Designing a nanobody against a YceI family protein

The target is a YceI family protein from a Xanthomonadales bacterium: MGNRHWQILAGSVLALALTGTATAADHRVSEEDSTLAFSGKVDGEAFDGQFHRFYGQIRFDADDLAKTHFAIDIETGSVDTDSSERDEALATPEWFNSALFPAARFEAEGARVDGDGYRSDGQLTIRGRPRPVSLHYALSEDGSRLRGSARLNRIDWGLGGDDWADDEMVAHAVEVRVDVQLR

The starting nanobody, numbered sequentially rather than by an antibody scheme: QVQLVESGGGVVQAGGSLRLSCAASGSNFTITVAAWYRQAPGNVRRLVAAISVRGGITNYEDSVRGRFTISRDNAENTVSLQMNSLKPEDTAIYYCNVHYRNEDTGDFEESWGQGTQVTVSS

Modelled complex:
């Protein structure tokens, strides 16, 4: 629903007819002209990372938010924190275990208004473990870009293993930021 | 507990092909990752290929990349390994492995097959 929508203002002002069509479409997304980034902290120092390979589908339906849909695959071996040592550690069994779990996946159905933007509640699967994650986002005025964020607790997926289970050296909180071109 | 049955092993000449299959059975489970491992005589078991069941994203050990293809059939709960351009160095027992959610308990578990022998003659 929401492929066509006519807004007609009626009342004592008489006959201000607003004509418009809103068209919902399935958008393909990928790393092209887009970013999927995150921030963490090691020994109190922030670092940034990104994934160089991700792709999937986003449907955003402003006229029927219940029809909004996310299905995104993220290649965990494509992580880049500008540190080859950190990137190698992130691929190991204690972290992403990228050899065995080559993909993380975000899926969500529906959206709701949240402040000046939207929220979609979904599942993020890392290391084969789906956990609830809320994505907070907004679209550009022309609807061609989606910018959003999520806050994660890495322990929900066992990231860091037993050796890094506490937050003394590696913080539990991870901030995720997305800026994607909707094609 | 999910049970895995491998098939398709055997003896083949160098340069030949084999297709391994792994059938998963059990009650109320959802596979998240499937993999093939191999163990050559006197060596440790090593990962050969892995596939995430949703999304179909794969990874391969370097020595098999371009020659082996892992694939899945979610309707039949099977995982396959197509092995082309086989070399004597590929001789090993091949094991199927799956990671899954037990939908009755909510636990994440893994299962292993019993192994199937692949022998590549020079």
């Amino acid at each position: 629903m929401g492929n066509r929508h006519w807004q007609i203002l009626a009342g004592s002002v008489l006959a201000l007819a607003l004509t418009g069509t809103a068209t919902a479409a399935d958008h393909r997304v990928s790393e092209e002209d887009s970013t999927l980034a995150f921030s963490g902290k090691v020994d109190g120092e922030a670092f940034d990372g990104q994934f160089h390979r991700f792709y999937g589908q986003i449907r955003f339906d402003a006229d029927d938010l219940a029809k909004t849909h996310f299905a995104i695959d993220i290649e965990t071996g494509s992580v880049d924190t500008d540190s080859s040592e950190r990137d190698e550690a992130l691929a190991t069994p204690e972290w992403f275990n990228s050899a065995l779990f080559p993909a993380a996946r975000f899926e969500a159905e529906g959206a709701r208004v949240d402040g000046d933007g939207y929220r979609s509640d979904g599942q993020l699967t890392i290391r084969g473990r789906p956990r609830p994650v809320s994505l907070h986002y907004a679209l550009s005025e022309d609807g061609s870009r989606l910018r959003g964020s999520a806050r994660l607790n890495r322990i929900d997926w066992g990231l860091g293993g037993d050796d890094w289970a506490d937050d003394e050296m590696v913080a539990h909180a991870v901030e995720v930021r997305v800026d994607v071109q909707l094609r | 507990q999910v049970q895995l049955v491998e098939s398709g092993g055997g003896v083949v000449q160098a340069g030949g092909s084999l297709r391994l299959s792994c059938a998963a059975s059990g009650s109320n489970f959802t596979i998240t990752v499937a993999a093939w491992y191999r163990q050559a005589p006197g060596n440790v078991r090593r990962l050969v290929a892995a596939i995430s069941v949703r999304g179909g994203i794969t990874n391969y050990e370097d020595s098999v990349r371009g020659r082996f293809t892992i694939s899945r059939d979610n309707a039949e709960n099977t995982v396959s390994l197509q092995m082309n351009s086989l070399k004597p160095e590929d001789t090993a027992i091949y094991y199927c492995n799956v990671h899954y959610r037990n939908e009755d308990t909510g636990d994440f578990e893994e299962s292993w097959g019993q192994g199937t022998q692949v022998t590549v003659s020079s």

All structures and effects described here are a model's predictions, plausible but untested by experiment.

1. Problem: The starting binder is the first parent, meaning the best design so far. In its CDR3, change asparagine 102 to aspartate and phenylalanine 108 to tyrosine. Asn102 has no lasting contact, while Phe108 rests on target Gly128, Arg129 and Pro130. How does the variant compare?

Solution: It scores about level with the parent, which stays. Asp102 finds no partner and Tyr108 keeps Arg129 and Pro130, so the added charge and hydroxyl seem to contribute little.

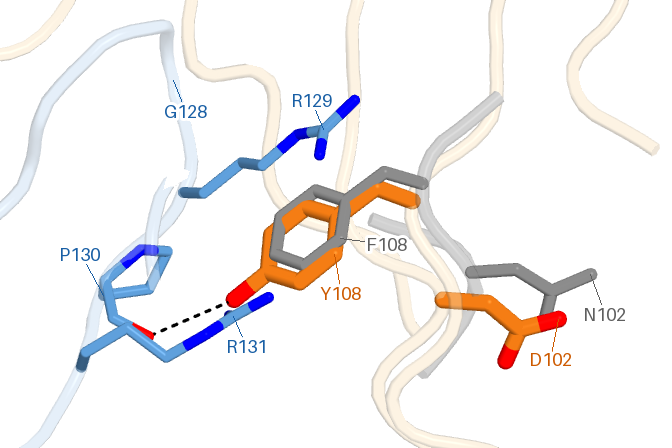
Phenylalanine 108 to tyrosine and asparagine 102 to aspartate, with target Gly128 to Arg131; old side chains are gray, new ones orange and target residues blue. Only one of the repeated predictions is pictured each time, with dashes for its possible hydrogen bonds; a bond that most other predictions lack is treated as absent in the text.

2. Problem: Change glycine 55 to serine in CDR2 and, in CDR3, arginine 101 to leucine, glycine 106 to aspartate and phenylalanine 108 to tyrosine. Gly55 grazes target Asp73 and Arg105, Arg101 grazes Pro130, Gly106 has no stable partner, and Phe108 covers Gly128 to Pro130. What is the effect?

Solution: The variant is predicted to bind much more tightly and becomes the parent. Ser55 packs against target Asp73, Leu101 grazes Pro130, Asp106 stays free, and Tyr108 lies on Gly128 and Arg129. A less positive CDR3 may suit this arginine-rich stretch, though no single change can be credited.

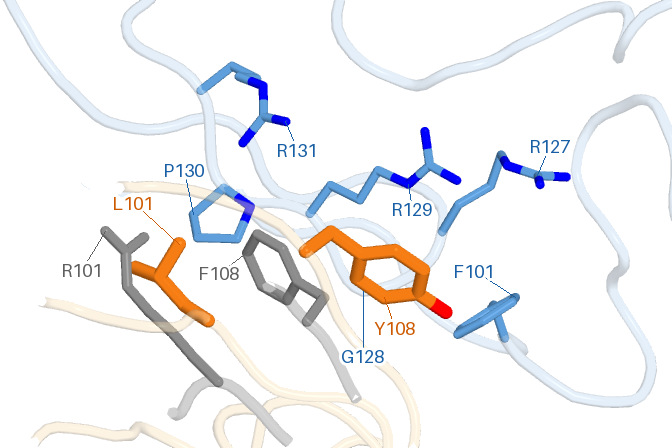
Phenylalanine 108 to tyrosine and arginine 101 to leucine, with target Phe101 and Arg127 to Arg131.

3. Problem: Change valine 33 to methionine and alanine 35 to leucine in CDR1, and isoleucine 57 to tyrosine and threonine 58 to arginine in CDR2. Val33 meets target Leu100 and Phe101, and Ile57 meets Tyr55, Asp73, Pro102 and Ala103. Ala35 brushes Leu100, and Thr58 brushes Pro102. What do larger side chains do?

Solution: The variant scores far below the parent and is dropped. The model cannot place it reliably, so its contacts are unknown. Crowding is a plausible cause.

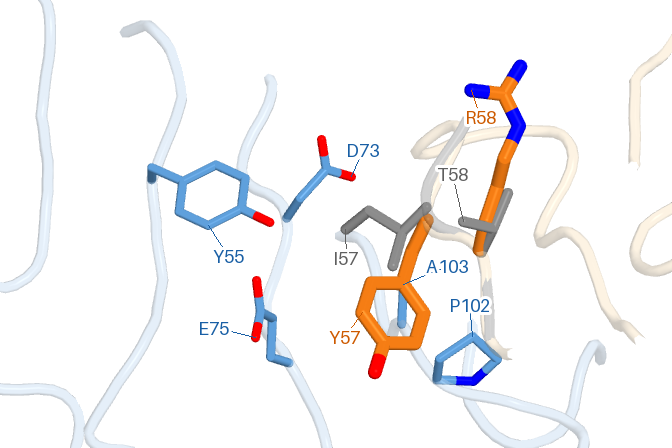
Isoleucine 57 to tyrosine and threonine 58 to arginine, overlaid on the parent's pose, with target Tyr55, Asp73, Pro102 and Ala103.

4. Problem: In CDR2, change serine 52 to glycine. Ser52 only skims target Pro102 and Ala103. What follows?

Solution: The predicted effect is strongly negative, with no dependable binding mode, and Ser52 stays. Such light contacts do not explain the loss. Serine may support the shape of CDR2, which glycine would loosen.

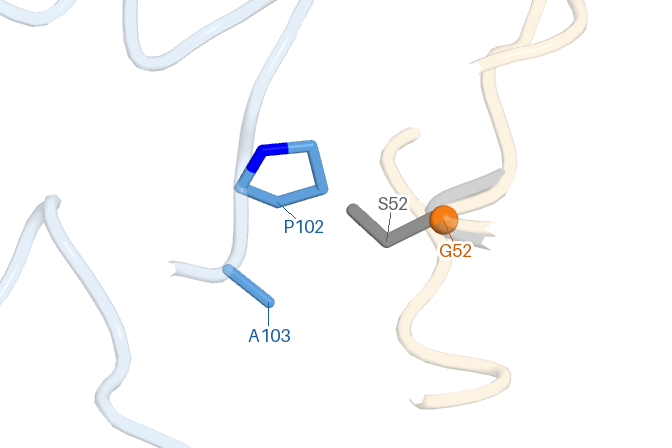
Serine 52 to glycine, overlaid on the parent's pose, with target Pro102 and Ala103.

5. Problem: Change serine 55 to threonine and isoleucine 57 to histidine. Both touch target Asp73, and Ile57 also reaches Tyr55, Pro102 and Ala103. How does this pair fare?

Solution: It makes a far poorer predicted binder, with uncertain placement, and is discarded. Polar histidine may fit badly on this largely nonpolar patch, or threonine's extra methyl may crowd the loop.

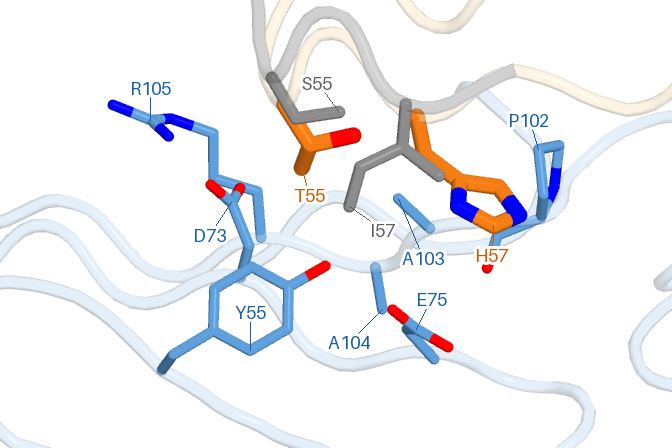
Isoleucine 57 to histidine and serine 55 to threonine, overlaid on the parent's pose, with target Tyr55, Asp73 and Pro102 to Arg105.

6. Problem: Change serine 52 to tyrosine and serine 55 to lysine. Ser52 lies at the edge of target Pro102 and Ala103, and Ser55 sits against Asp73. What is the result?

Solution: The variant is predicted to bind much more weakly, so the parent stands. No clear arrangement emerges. Lysine could in principle pair with target Asp73, but Arg105 is nearby, and both replacements may be too large.

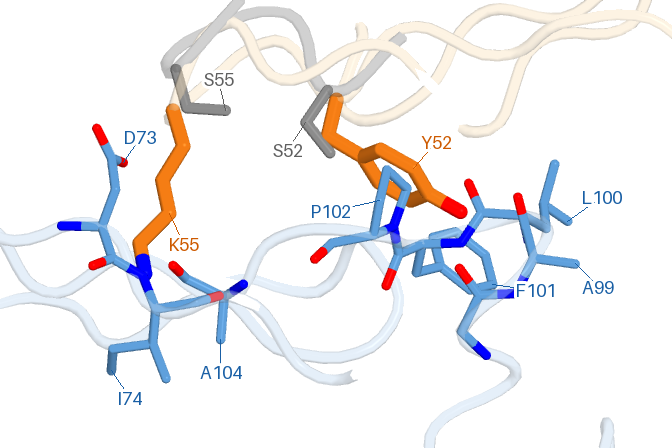
Serine 52 to tyrosine and serine 55 to lysine, overlaid on the parent's pose, with target Asp73 and Ser98 to Pro102.

7. Problem: In CDR2, change threonine 58 to aspartate and asparagine 59 to alanine. Thr58 brushes target Pro102, while Asn59 leans on it and hydrogen bonds to the backbone of Ala99. Where does the variant land?

Solution: It scores far below the parent, cannot be positioned with confidence, and is set aside. Alanine has no amide for that hydrogen bond, a likely cost, although Asp58 may also contribute.

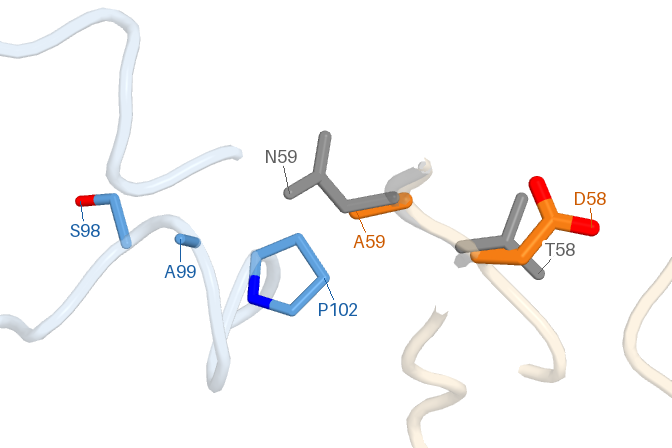
Asparagine 59 to alanine and threonine 58 to aspartate, overlaid on the parent's pose, with target Ser98, Ala99 and Pro102.

8. Problem: In CDR3, change histidine 99 to tryptophan and tyrosine 108 to glutamate. His99 contacts target Leu100 and Phe101, and Tyr108 contacts Gly128 and Arg129. What happens?

Solution: The predicted effect is sharply negative, and neither change is kept. The complex is too uncertain to read. Tryptophan may overfill its space, and glutamate gives up nonpolar surface even if its charge complements target Arg129.

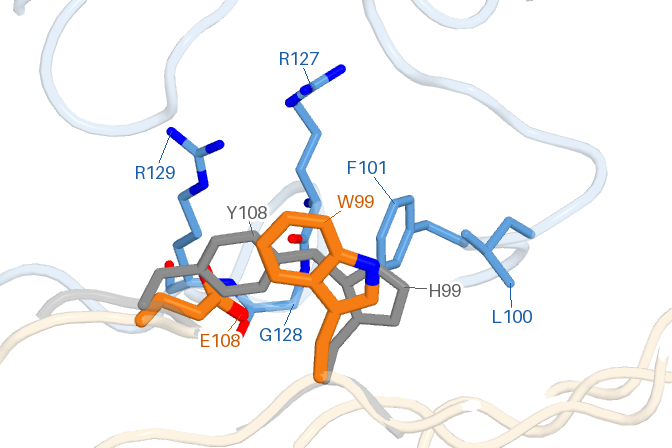
Tyrosine 108 to glutamate and histidine 99 to tryptophan, overlaid on the parent's pose, with target Leu100, Phe101 and Arg127 to Arg129.

9. Problem: Change alanine 35 to glycine, serine 52 to valine, arginine 54 to leucine and isoleucine 57 to leucine. Ala35 skims target Leu100, and Ser52 skims Pro102 and Ala103. Arg54, in CDR2, forms a salt bridge with target Glu107 close to the like-charged Arg105. Ile57 covers Tyr55, Asp73, Pro102 and Ala103. How does this set perform?

Solution: The parent remains, since this is a much poorer predicted binder with no settled position. Losing the salt bridge may outweigh any relief from repulsion, but the other changes could be responsible.

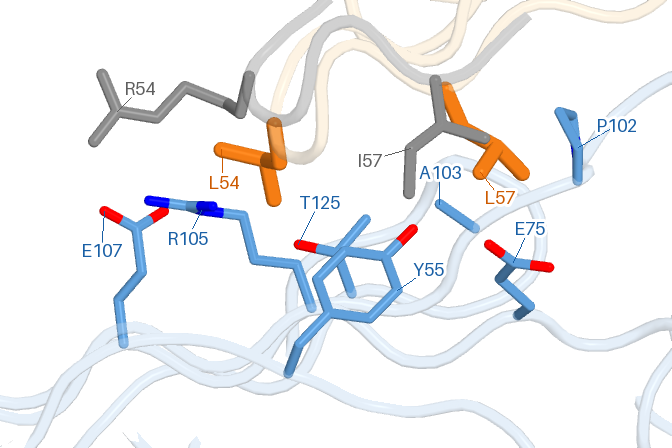
Isoleucine 57 to leucine and arginine 54 to leucine, overlaid on the parent's pose, with target Tyr55, Pro102, Ala103, Arg105 and Glu107.

10. Problem: At the start of CDR2, change alanine 50 to proline. Ala50 packs against target Leu100. What does the ring do?

Solution: The variant scores above the parent and replaces it. Pro50 keeps target Leu100, while binder Ser55 loses its packing on Asp73 and His99 its packing on Leu100. The contacts do not account for the gain; proline may stiffen the backbone or fit the leucine more snugly.

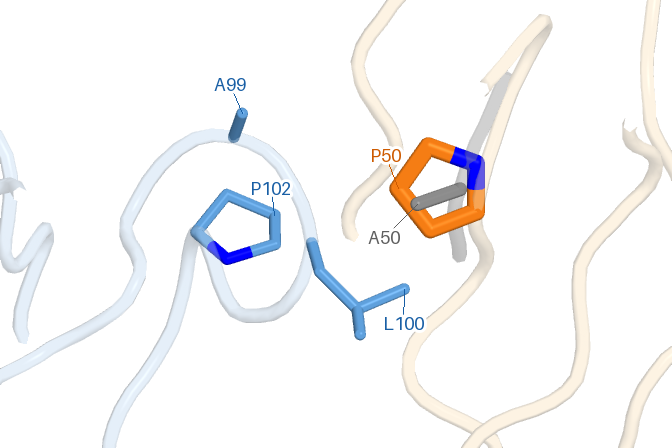
Alanine 50 to proline, with target Ala99, Leu100 and Pro102.

11. Problem: Change valine 33 to arginine, proline 50 to alanine, serine 55 to glycine and tyrosine 108 to phenylalanine. Val33 meets target Phe101, Pro50 meets Leu100, and Ser55 grazes Asp73, Ala103 and Arg105. Tyr108 now spans Arg129 to Arg131, hydrogen bonding to the backbone of Pro130. What is the outcome?

Solution: Predicted to bind far more weakly, and lacking a credible placement, the variant is dropped. Three changes restore starting residues, giving up Pro50's advantage along the way. The fourth puts a long, charged side chain by target Phe101, probably a poor match.

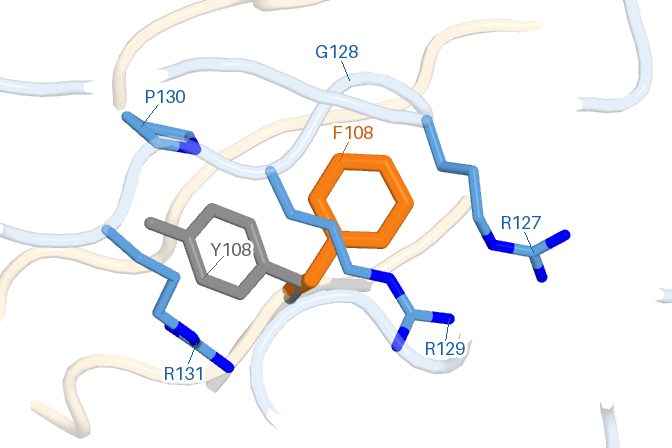
Tyrosine 108 to phenylalanine, overlaid on the parent's pose, with target Arg127 to Arg131.

12. Problem: Change threonine 30 to arginine in CDR1 and tyrosine 108 to methionine. Thr30 has no regular partner, while Tyr108 covers target Arg129 to Arg131 and bonds to Pro130's backbone. How does the variant rank?

Solution: It is a better predicted binder and becomes the parent. Arg30 just reaches target Pro130, and Met108 packs only on Arg129. These sparser contacts do not explain the gain, and either change could supply it. Flexible methionine may settle well along the arginine's nonpolar stem.

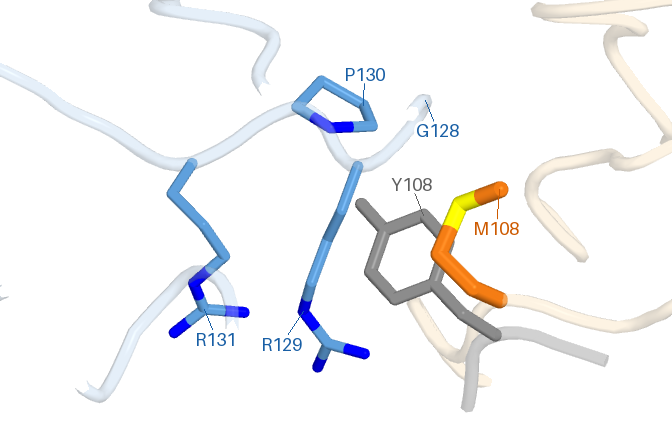
Tyrosine 108 to methionine, with target Gly128 to Arg131.

13. Problem: Change serine 55 to histidine. Ser55 lightly touches target Asp73, Ala103 and Arg105. What is the effect?

Solution: The variant scores far below the parent, so Ser55 stays. His55 packs on target Arg105 and hydrogen bonds to it and Glu107, and binder Val33 and His99 regain Leu100. However, Arg54 loses its packing on target Arg105, and Ile57 loses Tyr55. The larger ring seems to displace its neighbors at a cost the new bonds do not repay.

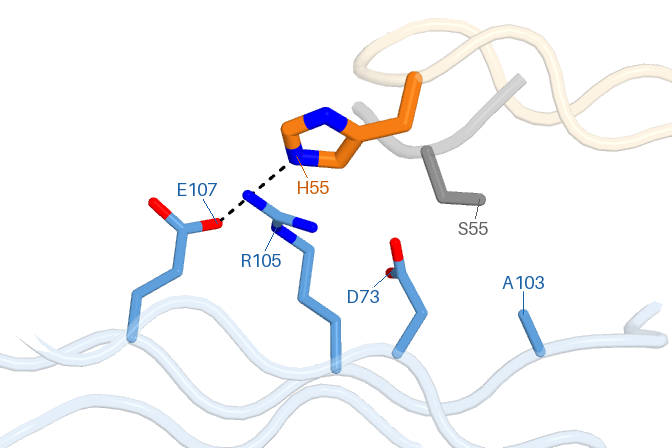
Serine 55 to histidine, with target Asp73, Ala103, Arg105 and Glu107.

14. Problem: Change arginine 30 to isoleucine, valine 33 to isoleucine, serine 52 to glycine and arginine 54 to glycine. Arg30 brushes target Pro130, Val33 meets Phe101, and Ser52 skims Pro102 and Ala103. Arg54 lies along Arg105 and pairs with Glu107. How does this combination do?

Solution: The predicted effect is heavily negative, leaving no trustworthy complex, and the parent is retained. Gly52 was costly alone in round 4 and may suffice here, though the salt bridge is also removed.

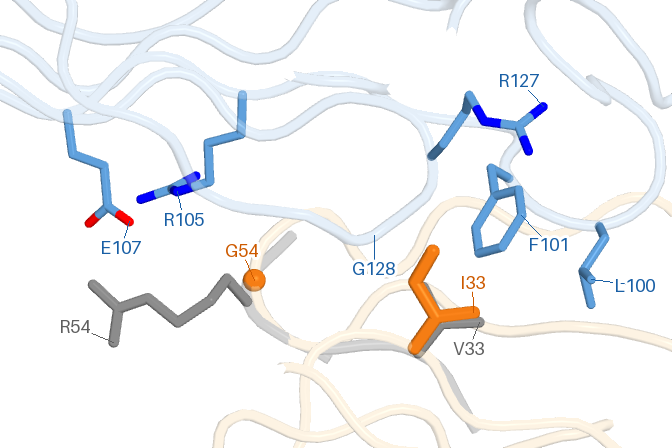
Valine 33 to isoleucine and arginine 54 to glycine, overlaid on the parent's pose, with target Leu100, Phe101, Arg105 and Glu107.

15. Problem: Change serine 55 to glycine, asparagine 59 to glutamine, aspartate 106 to asparagine and methionine 108 to phenylalanine. Ser55 grazes target Asp73, Ala103 and Arg105, and Asn59 bonds to Ala99's backbone beside Pro102. Asp106 brushes Arg131, and Met108 rests on Arg129. What results?

Solution: The variant is predicted to bind much more weakly and is discarded, its placement unresolved. Glutamine may be too long for the backbone bond, and Asn106 removes a negative charge near target arginines, but neither effect is isolated.

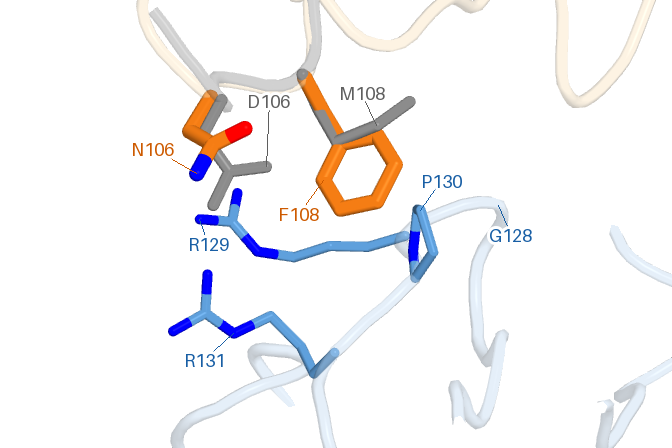
Methionine 108 to phenylalanine and aspartate 106 to asparagine, overlaid on the parent's pose, with target Gly128 to Arg131.

The best design comes from round 12. It carries Arg30, Pro50, Ser55, Leu101, Asp106 and Met108, and scores far above the start, with a confidently predicted interface.

Its sequence: QVQLVESGGGVVQAGGSLRLSCAASGSNFRITVAAWYRQAPGNVRRLVAPISVRSGITNYEDSVRGRFTISRDNAENTVSLQMNSLKPEDTAIYYCNVHYLNEDTDDMEESWGQGTQVTVSS

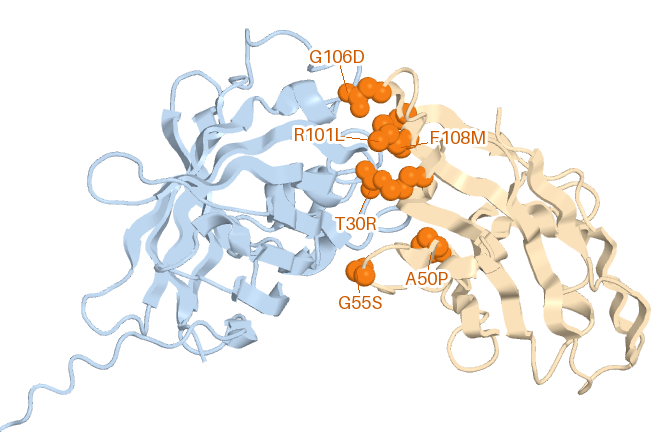
The final complex, with the target pale blue, the binder pale orange and side chains that differ from the start as orange spheres.

The predictions favor compact, mostly nonpolar side chains around the target's Ala99 to Pro102 loop, supplied by binder Val33, Leu47, Pro50 and His99. Binder Ile57 covers target Tyr55, Asp73, Pro102 and Ala103. Three polar links complete the fit: binder Asn59 to the backbone of target Ala99, Thr32 to the backbone of Gly128, and Arg54 to Glu107. Binder position 108 accepts an aromatic ring or methionine against target Arg129.

The model also favors small serines at binder positions 52 and 55, and disfavors glycine at 52 and histidine at 55. Extra bulk beside target Leu100 and Phe101, and replacement of binder Arg54, Ile57 or Asn59, also look best avoided, though these were tried only in combination.